Antibody Fv designs against a Colwelliaceae regulator of ribonuclease activity B domain-containing protein

Target sequence: MQNTSKTASTARDMAKFPTDSNGNMLWHMALEGDDLNRPREIQFSVIFSSQELALKFGEILLANNQKLSFCPYLENPEHPWEITAYPEMPASYDNIIGYQMLLENQARKFDGIYDGWYCPPQNL

Starting Fv: VH: EVQLVQSGAEVKKPGESLKISCKGSGYTFTDYWIGWVRQMPGKGLEWMGDIYPDNSNTYYSEKFKVQVTISADKSISTAYLQWSSLKASDTAMYYCARRDIDVDDPFDYWGQGTLVTVSS VL: DIVMTQTPLSLSVTPGQPASISCRSSQSLTLFLFELFLHWYLQKPGQSPQLLIYETSNRFEGVPDRFSGSGSGTDFTLKISRVEAEDVGVYYCMQTYQLPLTFGQGTKVEIK

Folding the sequences together gives this model.
């Protein structure tokens, strides 16, 4: 009897990679060879209608020792001010969702709009 | 401006029912949780439960879950705390307080308290 | 349930002197480096509780700047730089990290 071929499947674990946009992005990163368990700086963006509102939000981040940047955001004329937070953590689905929810909760007080996340790949 | 006004003091006997009220004004009542906090004589503060009046979503402390009912009538900006059968051990001050829609926010404004005395 | 333990339970202070109250939680209240879930209340004699400090260190509107809060993880502190007669009462910490919401047992502050 012949052994079955080595079909080491990269079957998608739906608990780690749900089918929403965040899970799809993380799954794509894993397929490209990213080691998602390795902590890295992940960029989370929130955009605001005024400089004053953005800076008030930024004060919360600074009071909690969260690294951030503040810059103009040219892609949305109605929300032209961007705060980016840079938490260092593994790129797990639970971390992405948990941090997004924390930022959305805090940004709501200043009419901020969560604008997504990004991180550079951690291959090799 | 933001006010939570509670119903007056109550003197009851064991076994009687009671419903006390908390009326909010000076803000959009349906945008905030209303929590109930018990303070037994000479003791500290105990969270009993919260209600979100917009949809009546309600959370109870396990200690109080079967002892009281928390409800709200958003049409008159009023929350309620209710017992079907009072015990002497229910003698306490009862406060209502509001919290922002975010469940992790603190109670920012409190009612004046309702003293409930239950004695045979 | 998260147990909140305050020390001291009673504090007698000469007017104008500083006071410090500790609150310790049975588990960390930190979420992604953020210390947003520990709050302080004052209950003056015969009054309802009033919010003093929210999210560890932010003074609520109208609270004098002699009140300050600090801490992280499981250890939090409320300080009064110069105690005044109007500061007497019972101070409570409270956590909103998870249900059930829980208070410390209170710290009674008296003048003398």
């Amino acid at each position: 009897m012949q052994n079955t071929s080595k079909t080491a499947s990269t079957a998608r674990d739906m608990a780690k990679f749900p089918t929403d946009s965040n899970g799809n992005m993380l799954w794509h990163m894993a397929l490209e060879g990213d080691d998602l368990n390795r902590p890295r700086e992940i960029q989370f963006s929130v955009i605001f209608s005024s400089q004053e509102l953005a800076l008030k939000f930024g004060e919360i981040l600074l009071a909690n020792n969260q690294k951030l940047s503040f810059c103009p955001y040219l892609e949305n004329p109605e929300h032209p001010w961007e705060i980016t937070a840079y938490p260092e953590m593994p790129a797990s689905y639970d971390n992405i969702i948990g941090y997004q929810m924390l930022l959305e909760n805090q940004a709501r007080k200043f009419d901020g709009i969560y604008d997504g996340w990004y991180c550079p790949p951690q291959n090799l | 401006e933001v006010q939570l006004v509670q119903s007056g003091a109550e003197v009851k006997k064991p076994g009687e029912s009671l419903k006390i009220s908390c009326k909010g004004s000076g803000y959009t009542f349906t945008d905030y949780w209303i929590g109930w906090v018990r303070q037994m004589p000479g003791k500290g503060l105990e969270w009993m439960g919260d209600i979100y009046p917009d949809n009546s979503n309600t959370y109870y402390s396990e200690k109080f879950k079967v002892q009281v009912t928390i409800s709200a009538d958003k049409s008159i900006s009023t929350a309620y705390l209710q017992w079907s059968s009072l015990k002497a051990s229910d003698t306490a001050m009862y406060y209502c307080a509001r919290r922002d829609i975010d469940v992790d926010d603190p109670f920012d404004y409190w009612g004046q308290g309702t003293l409930v005395t239950v004695s045979s | 349930d998260i147990v909140m333990t305050q020390t001291p339970l009673s504090l007698s202070v000469t007017p104008g002197q500083p006071a410090s109250i500790s609150c310790r939680s049975s588990q960390s209240l930190t979420l992604f480096l953020f210390e947003l879930f520990l709050h302080w209340y004052l209950q003056k004699p015969g009054q309802s509780p009033q919010l003093l400090i929210y999210e560890t260190s932010n003074r609520f509107e109208g609270v004098p700047d002699r009140f300050s809060g600090s801490g992280s993880g499981t250890d939090f502190t409320l300080k009064i730089s110069r105690v005044e007669a109007e500061d007497v009462g019972v101070y409570y910490c409270m956590q909103t990290y998870q249900l059930p919401l829980t208070f410390g047992q209170g710290t009674k502050v008296e003048i003398k």

The site was mostly helical. Target L61, Y99 and L102, with the loop residue M89, offered a largely nonpolar surface bordered by N64, Q66 and N95. Beside it lay a polar, positively charged stretch made of target N105, Q106, R108 and K109. In the starting Fv, CDR-L1 covered the nonpolar surface, while acidic side chains from CDR-H3 and CDR-L2 paired with the positive charges.

Binder residues are marked heavy or light, and numbering is sequential along each chain rather than following an antibody scheme. Each design was made from, and compared with, the best one so far, called the template. All structures and binding effects here were computed, and only experiments could confirm them.

Design 1. Heavy D104->V sharply decreased predicted affinity. In the template this CDR-H3 aspartate only grazed target N105, yet with valine the Fv could not be placed reliably on the target. So slight a contact does not explain so large a loss. One possibility is that a branched, nonpolar side chain suited neither the shape of the loop nor its polar surroundings. The starting Fv remained the template.

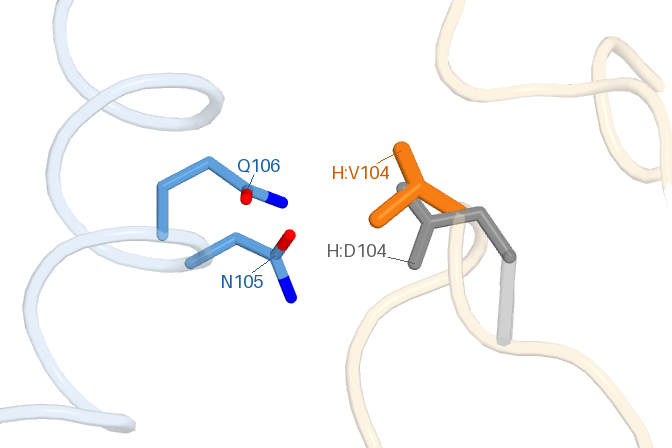
Heavy D104->V near target N105 and Q106, with the old side chain in gray, the new one in orange and the target's residues in blue. Throughout, dashed lines are the polar contacts of just the one model drawn; some don't hold up in repeat predictions, and the text doesn't count them.

Design 2. With light F34->R, the modelled interaction got much weaker. The phenylalanine, in CDR-L1, had rested against target L61, N64, Q66, Y99 and L102, whereas the arginine variant had no dependable binding arrangement. Burying a charge among leucines and an aromatic ring means stripping away its water with little in return, which probably accounted for the loss. The change was dropped.

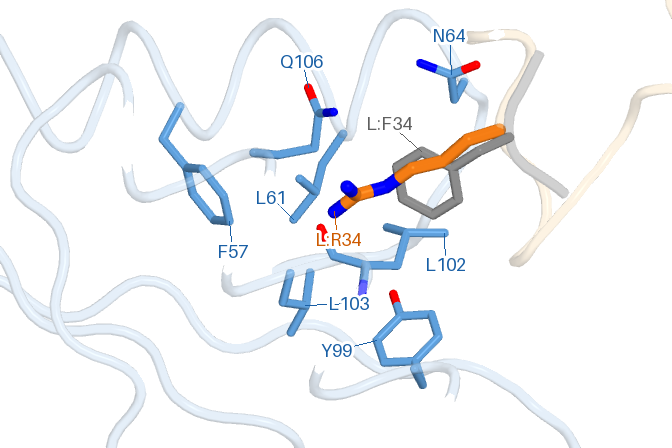
Light F34->R laid onto the template's pose, among target F57, L61, N64, Y99, L102, L103 and Q106.

Design 3. Light F34->Y increased predicted affinity. Tyrosine preserved the ring's packing against target L61, N64, Q66, Y99 and L102 and added a hydrogen bond to target Y99. Unlike arginine, it brought in a polar group while remaining neutral and aromatic, and the new bond was the likely source of the gain. This design became the template.

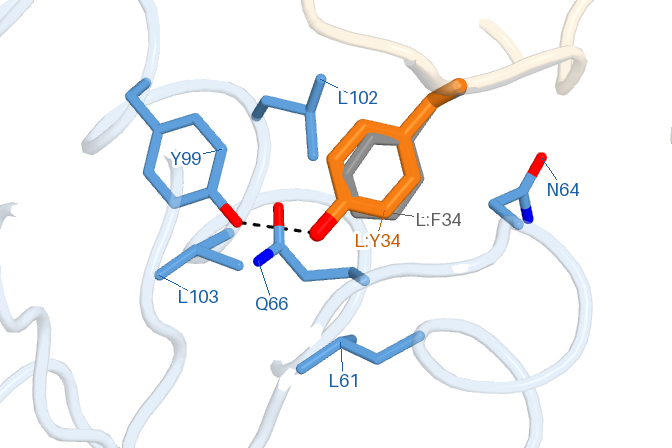
Light F34->Y with target L61, N64, Q66, Y99, L102 and L103.

Design 4. Heavy D105->I was expected to reduce affinity. The CDR-H3 aspartate had formed a salt bridge with target K109, and isoleucine made no lasting contact with the target at all. A hydrocarbon side chain cannot pair with a lysine's charged tip, so the result suggested that this salt bridge was doing useful work. The template kept its aspartate.

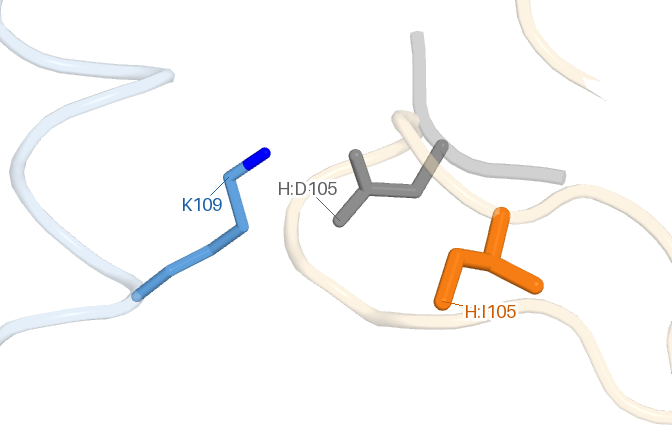
Heavy D105->I beside target K109.

Design 5. Light Y34->L made the modelled interaction far weaker. Tyrosine had packed between target L61, Y99 and L102 and hydrogen-bonded to Y99, but with leucine no trustworthy complex emerged. Being hydrophobic was evidently not enough at this position. The site probably needed the reach and flat face of an aromatic ring, which the shorter, branched leucine lacks. The template was unchanged.

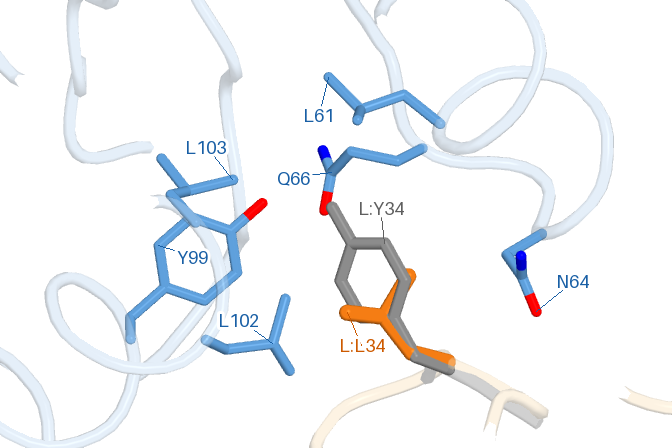
Light Y34->L laid onto the template's pose, with target L61, N64, Q66, Y99, L102 and L103.

Design 6. After light L33->G, predicted affinity increased. This CDR-L1 leucine had only brushed target N64, N65 and Q66, and glycine retained just a faint contact with N64. No new contact explained the gain. Glycine allows backbone angles that other residues disfavor, so it may have eased the turn between the well-packed rings of light F32 and light Y34. The change was carried forward.

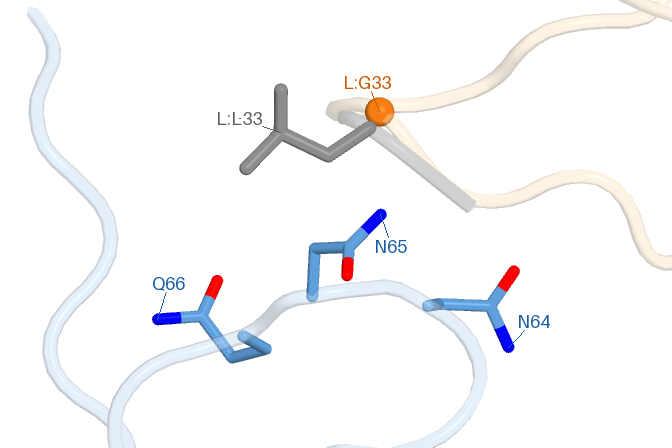
Light L33->G next to target N64, N65 and Q66.

Design 7. Light G33->K + light Y34->F + light E35->D decreased predicted affinity. Lysine, like glycine, hardly reached target N64, and aspartate maintained the backbone hydrogen bond that glutamate had made to that residue. Phenylalanine packed as tyrosine had but gave up the hydrogen bond to target Y99. Nearby, light L31 lost its packing against target L102. Designs 3 and 6 made the removal of the hydroxyl and of the glycine plausible causes, though the effects could not be separated here. None of these changes was adopted.

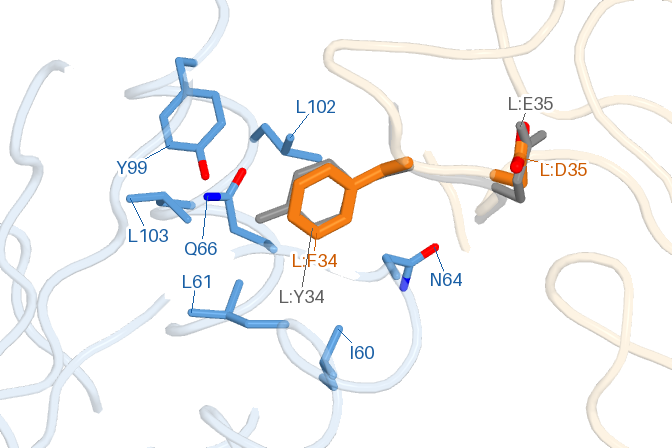
Light Y34->F + light E35->D with target I60, L61, N64, Q66, Y99, L102 and L103.

Design 8. Heavy D102->S made the modelled interaction stronger. The CDR-H3 aspartate had lain against target N105 and formed a salt bridge with target R108. Serine gave up that bridge and packed against target N105 and K109. Its neighbors also engaged: heavy D100 and heavy I101 settled onto target K109, and heavy V103 gained a backbone hydrogen bond to target N105. The smaller side chain seemed to let the loop sit closer, outweighing the lost charge pair. This became the new template.

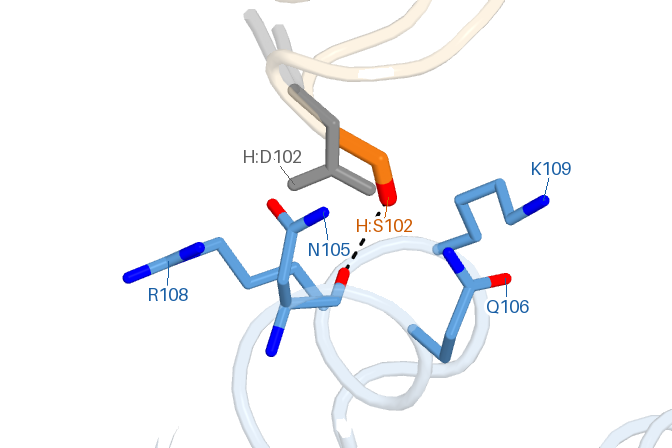
Heavy D102->S among target N105, Q106, R108 and K109.

Design 9. Heavy S102->T + heavy D104->T + light Y34->R was expected to reduce affinity greatly. In the template, heavy S102 packed against target N105 and K109, heavy D104 now hydrogen-bonded to target N105 and Q106, and light Y34 occupied the nonpolar surface. The variant's placement was too uncertain for contacts to be assigned. Arginine at light 34 had been very damaging alone in design 2 and could have sufficed here, so little could be concluded about either threonine. The template stood.

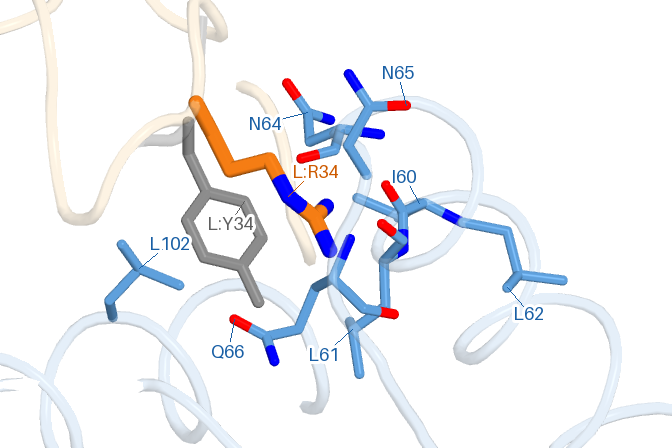
Light Y34->R laid onto the template's pose, near target I60, L61, L62, N64, N65, Q66 and L102.

Design 10. With heavy D104->F, predicted affinity decreased steeply. The aspartate's hydrogen bonds to target N105 and Q106 gave way to a glancing contact with N105. The Fv also shifted on the target, and heavy D100, I101 and S102 all lost their packing against target K109. A bulky ring that cannot replace those hydrogen bonds probably unseated the loop. Together with design 1, this argued for a compact polar residue at heavy 104, and the change was discarded.

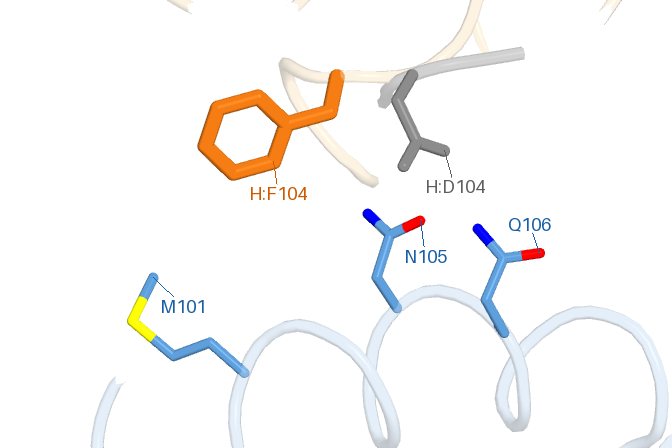
Heavy D104->F beside target M101, N105 and Q106.

Design 11. Light E55->Y was expected to enhance affinity. The CDR-L2 glutamate had formed a salt bridge with target K109. Tyrosine instead hydrogen-bonded to both target Q106 and K109, and heavy S102 picked up a hydrogen bond to target Q106. Because heavy D105 already supplied a negative partner for the lysine, another acid may have been worth less than a hydroxyl linking the lysine and glutamine. The tyrosine entered the template.

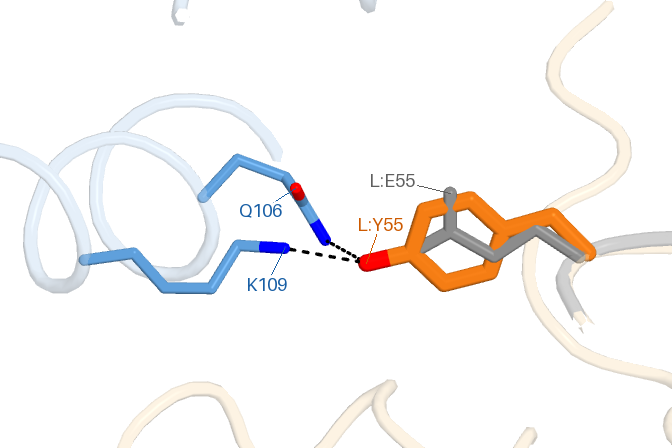
Light E55->Y with target Q106 and K109.

Design 12. With heavy S102->H, the modelled interaction got weaker. Serine had hydrogen-bonded to target Q106 and rested against K109. Histidine bonded to the backbone of target N105 and packed against target N105, R108 and K109, while light Y55 gained packing against target Q106. However, heavy D100 and I101 both came away from target K109. The larger residue appeared to make its contacts at the expense of the loop's overall fit, in line with design 8. Serine was retained.

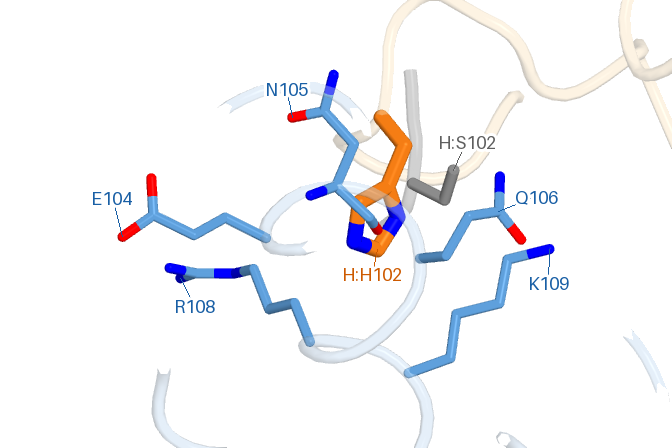
Heavy S102->H among target E104, N105, Q106, R108 and K109.

Design 13. Heavy D100->N left predicted affinity about the same. Asparagine packed against target K109 as the CDR-H3 aspartate had, although heavy S102 lost its own packing there. The two side chains are similar in shape, so the negative charge at heavy 100 seemed to matter little despite the nearby lysine. The template stayed as it was.

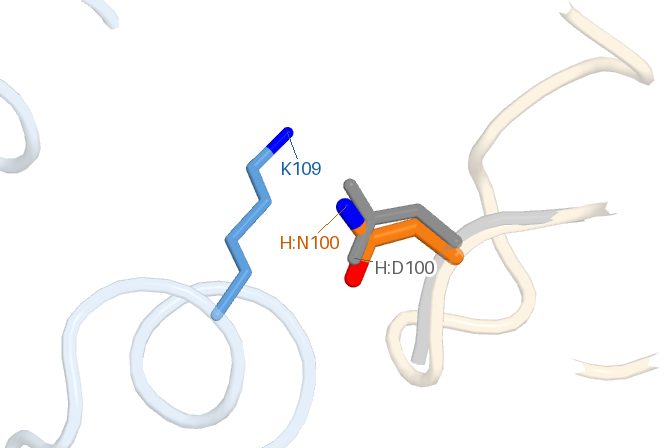
Heavy D100->N next to target K109.

Design 14. Light F32->H decreased predicted affinity. The CDR-L1 phenylalanine had spread across target M89, N95, G98, Y99 and L102, while histidine held on to only N95 and Y99. A glycine such as target G98 leaves a shallow hollow on a helix where a nonpolar ring can lie. The smaller, more polar histidine ring probably covered this patch less well, and it was not kept.

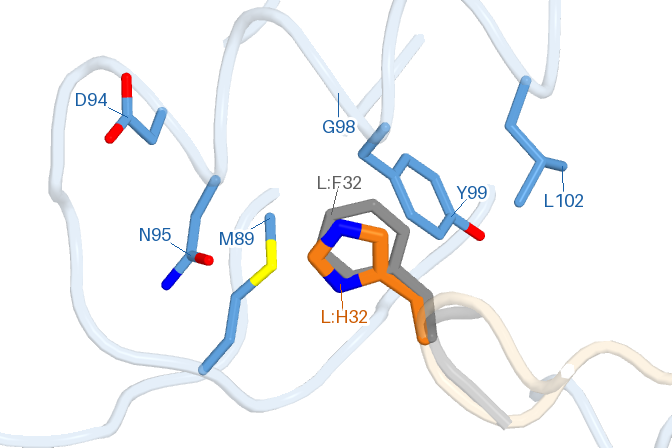
Light F32->H with target M89, D94, N95, G98, Y99 and L102.

Design 15. Heavy V103->D + heavy D104->N + light Y34->F increased predicted affinity. Heavy V103 had by now only a marginal contact with target N105. Aspartate packed against that residue, made a backbone hydrogen bond to it and formed a salt bridge with target R108. Heavy N104 hydrogen-bonded to target N105 as well as Q106, where the template's aspartate had bonded only to Q106. Heavy I101 gained a backbone hydrogen bond to target R108, and heavy S102 traded its earlier bond to target Q106 for bonds to the backbone of target Q106 and K109. Light F34 kept the ring's packing without the hydrogen bond to target Y99, and light L36 no longer packed against target Q106. Since tyrosine had beaten phenylalanine in design 3, the gain plausibly came from the heavy-chain pair, though neither change was tested alone. All three were carried forward.

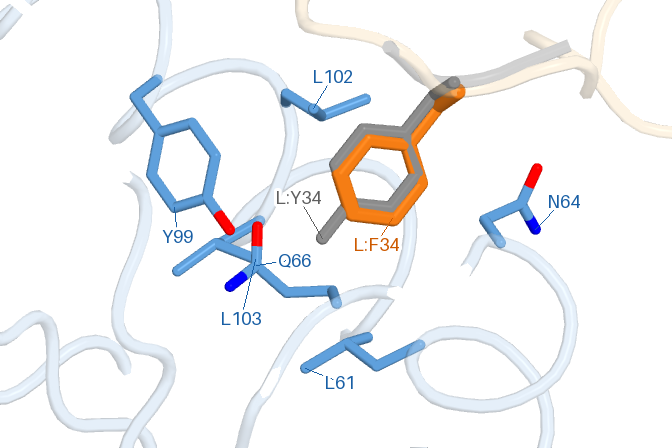
Light Y34->F among target L61, N64, Q66, Y99, L102 and L103.

Design 16. Light Y55->F weakened the modelled interaction. Without the hydroxyl, the ring lost its hydrogen bonds to target Q106 and K109 and merely skimmed them. Heavy S102 also lost its bonds to the backbone of those residues, and heavy D103 its packing against target N105, although light L36 returned to target Q106. The hydroxyl thus appeared both to engage the target and to help seat CDR-H3. The template kept tyrosine.

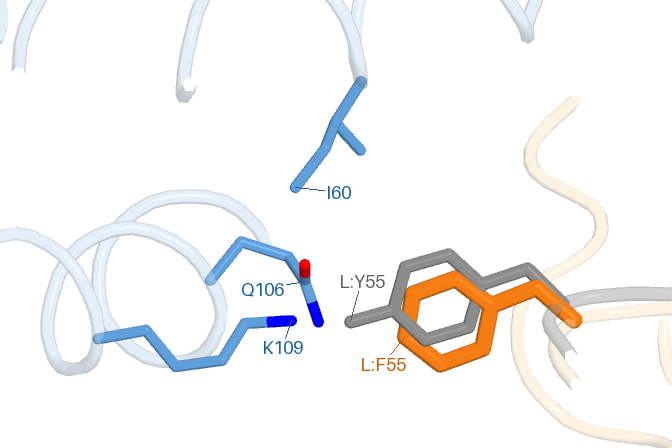
Light Y55->F near target I60, Q106 and K109.

Design 15 was the best overall, with a confidently modelled interface and much higher predicted affinity than the starting Fv. It differed from the start by heavy D102->S + heavy V103->D + heavy D104->N + light L33->G + light E55->Y, light 34 having returned to phenylalanine.

Final Fv: VH: EVQLVQSGAEVKKPGESLKISCKGSGYTFTDYWIGWVRQMPGKGLEWMGDIYPDNSNTYYSEKFKVQVTISADKSISTAYLQWSSLKASDTAMYYCARRDISDNDPFDYWGQGTLVTVSS VL: DIVMTQTPLSLSVTPGQPASISCRSSQSLTLFGFELFLHWYLQKPGQSPQLLIYYTSNRFEGVPDRFSGSGSGTDFTLKISRVEAEDVGVYYCMQTYQLPLTFGQGTKVEIK

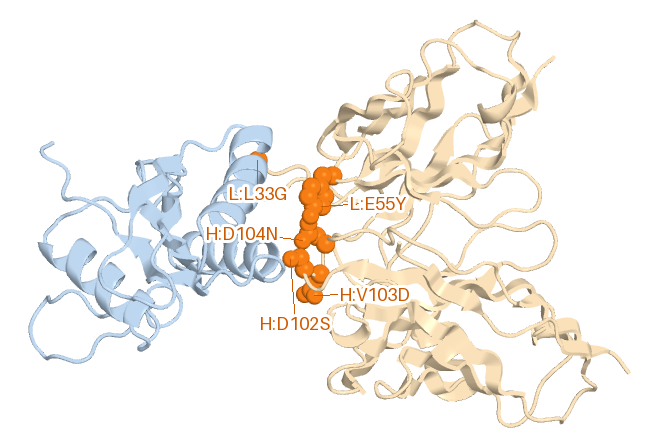
The whole final complex, with the target in pale blue, the binder in pale orange and the side chains that differ from the start as orange spheres.

On the target's nonpolar surface, the predictions favored aromatic rings from CDR-L1: phenylalanine at light 32, over target M89, G98 and L102, and tyrosine or phenylalanine at light 34, against target L61, Y99 and L102. Tyrosine led in the only direct comparison at light 34, and glycine was preferred between the rings at light 33.

Along the polar stretch from target N105 to K109, they favored a close-fitting, hydrogen-bonded CDR-H3. That meant a small serine at heavy 102, asparagine or aspartate at heavy 104, and aspartate at heavy 105 to pair with target K109. Aspartate at heavy 103, facing target R108, was supported only as part of a combination. Light 55 did best as tyrosine, with its hydroxyl bridging target Q106 and K109.

The predictions argued against arginine or leucine at light 34, histidine at light 32 or heavy 102, nonpolar side chains at heavy 104 or 105, and removal of the hydroxyl at light 55. They also cautioned against keeping every salt bridge, since those at heavy 102 and light 55 were outdone by neutral residues that seemed to help their neighbors meet the target.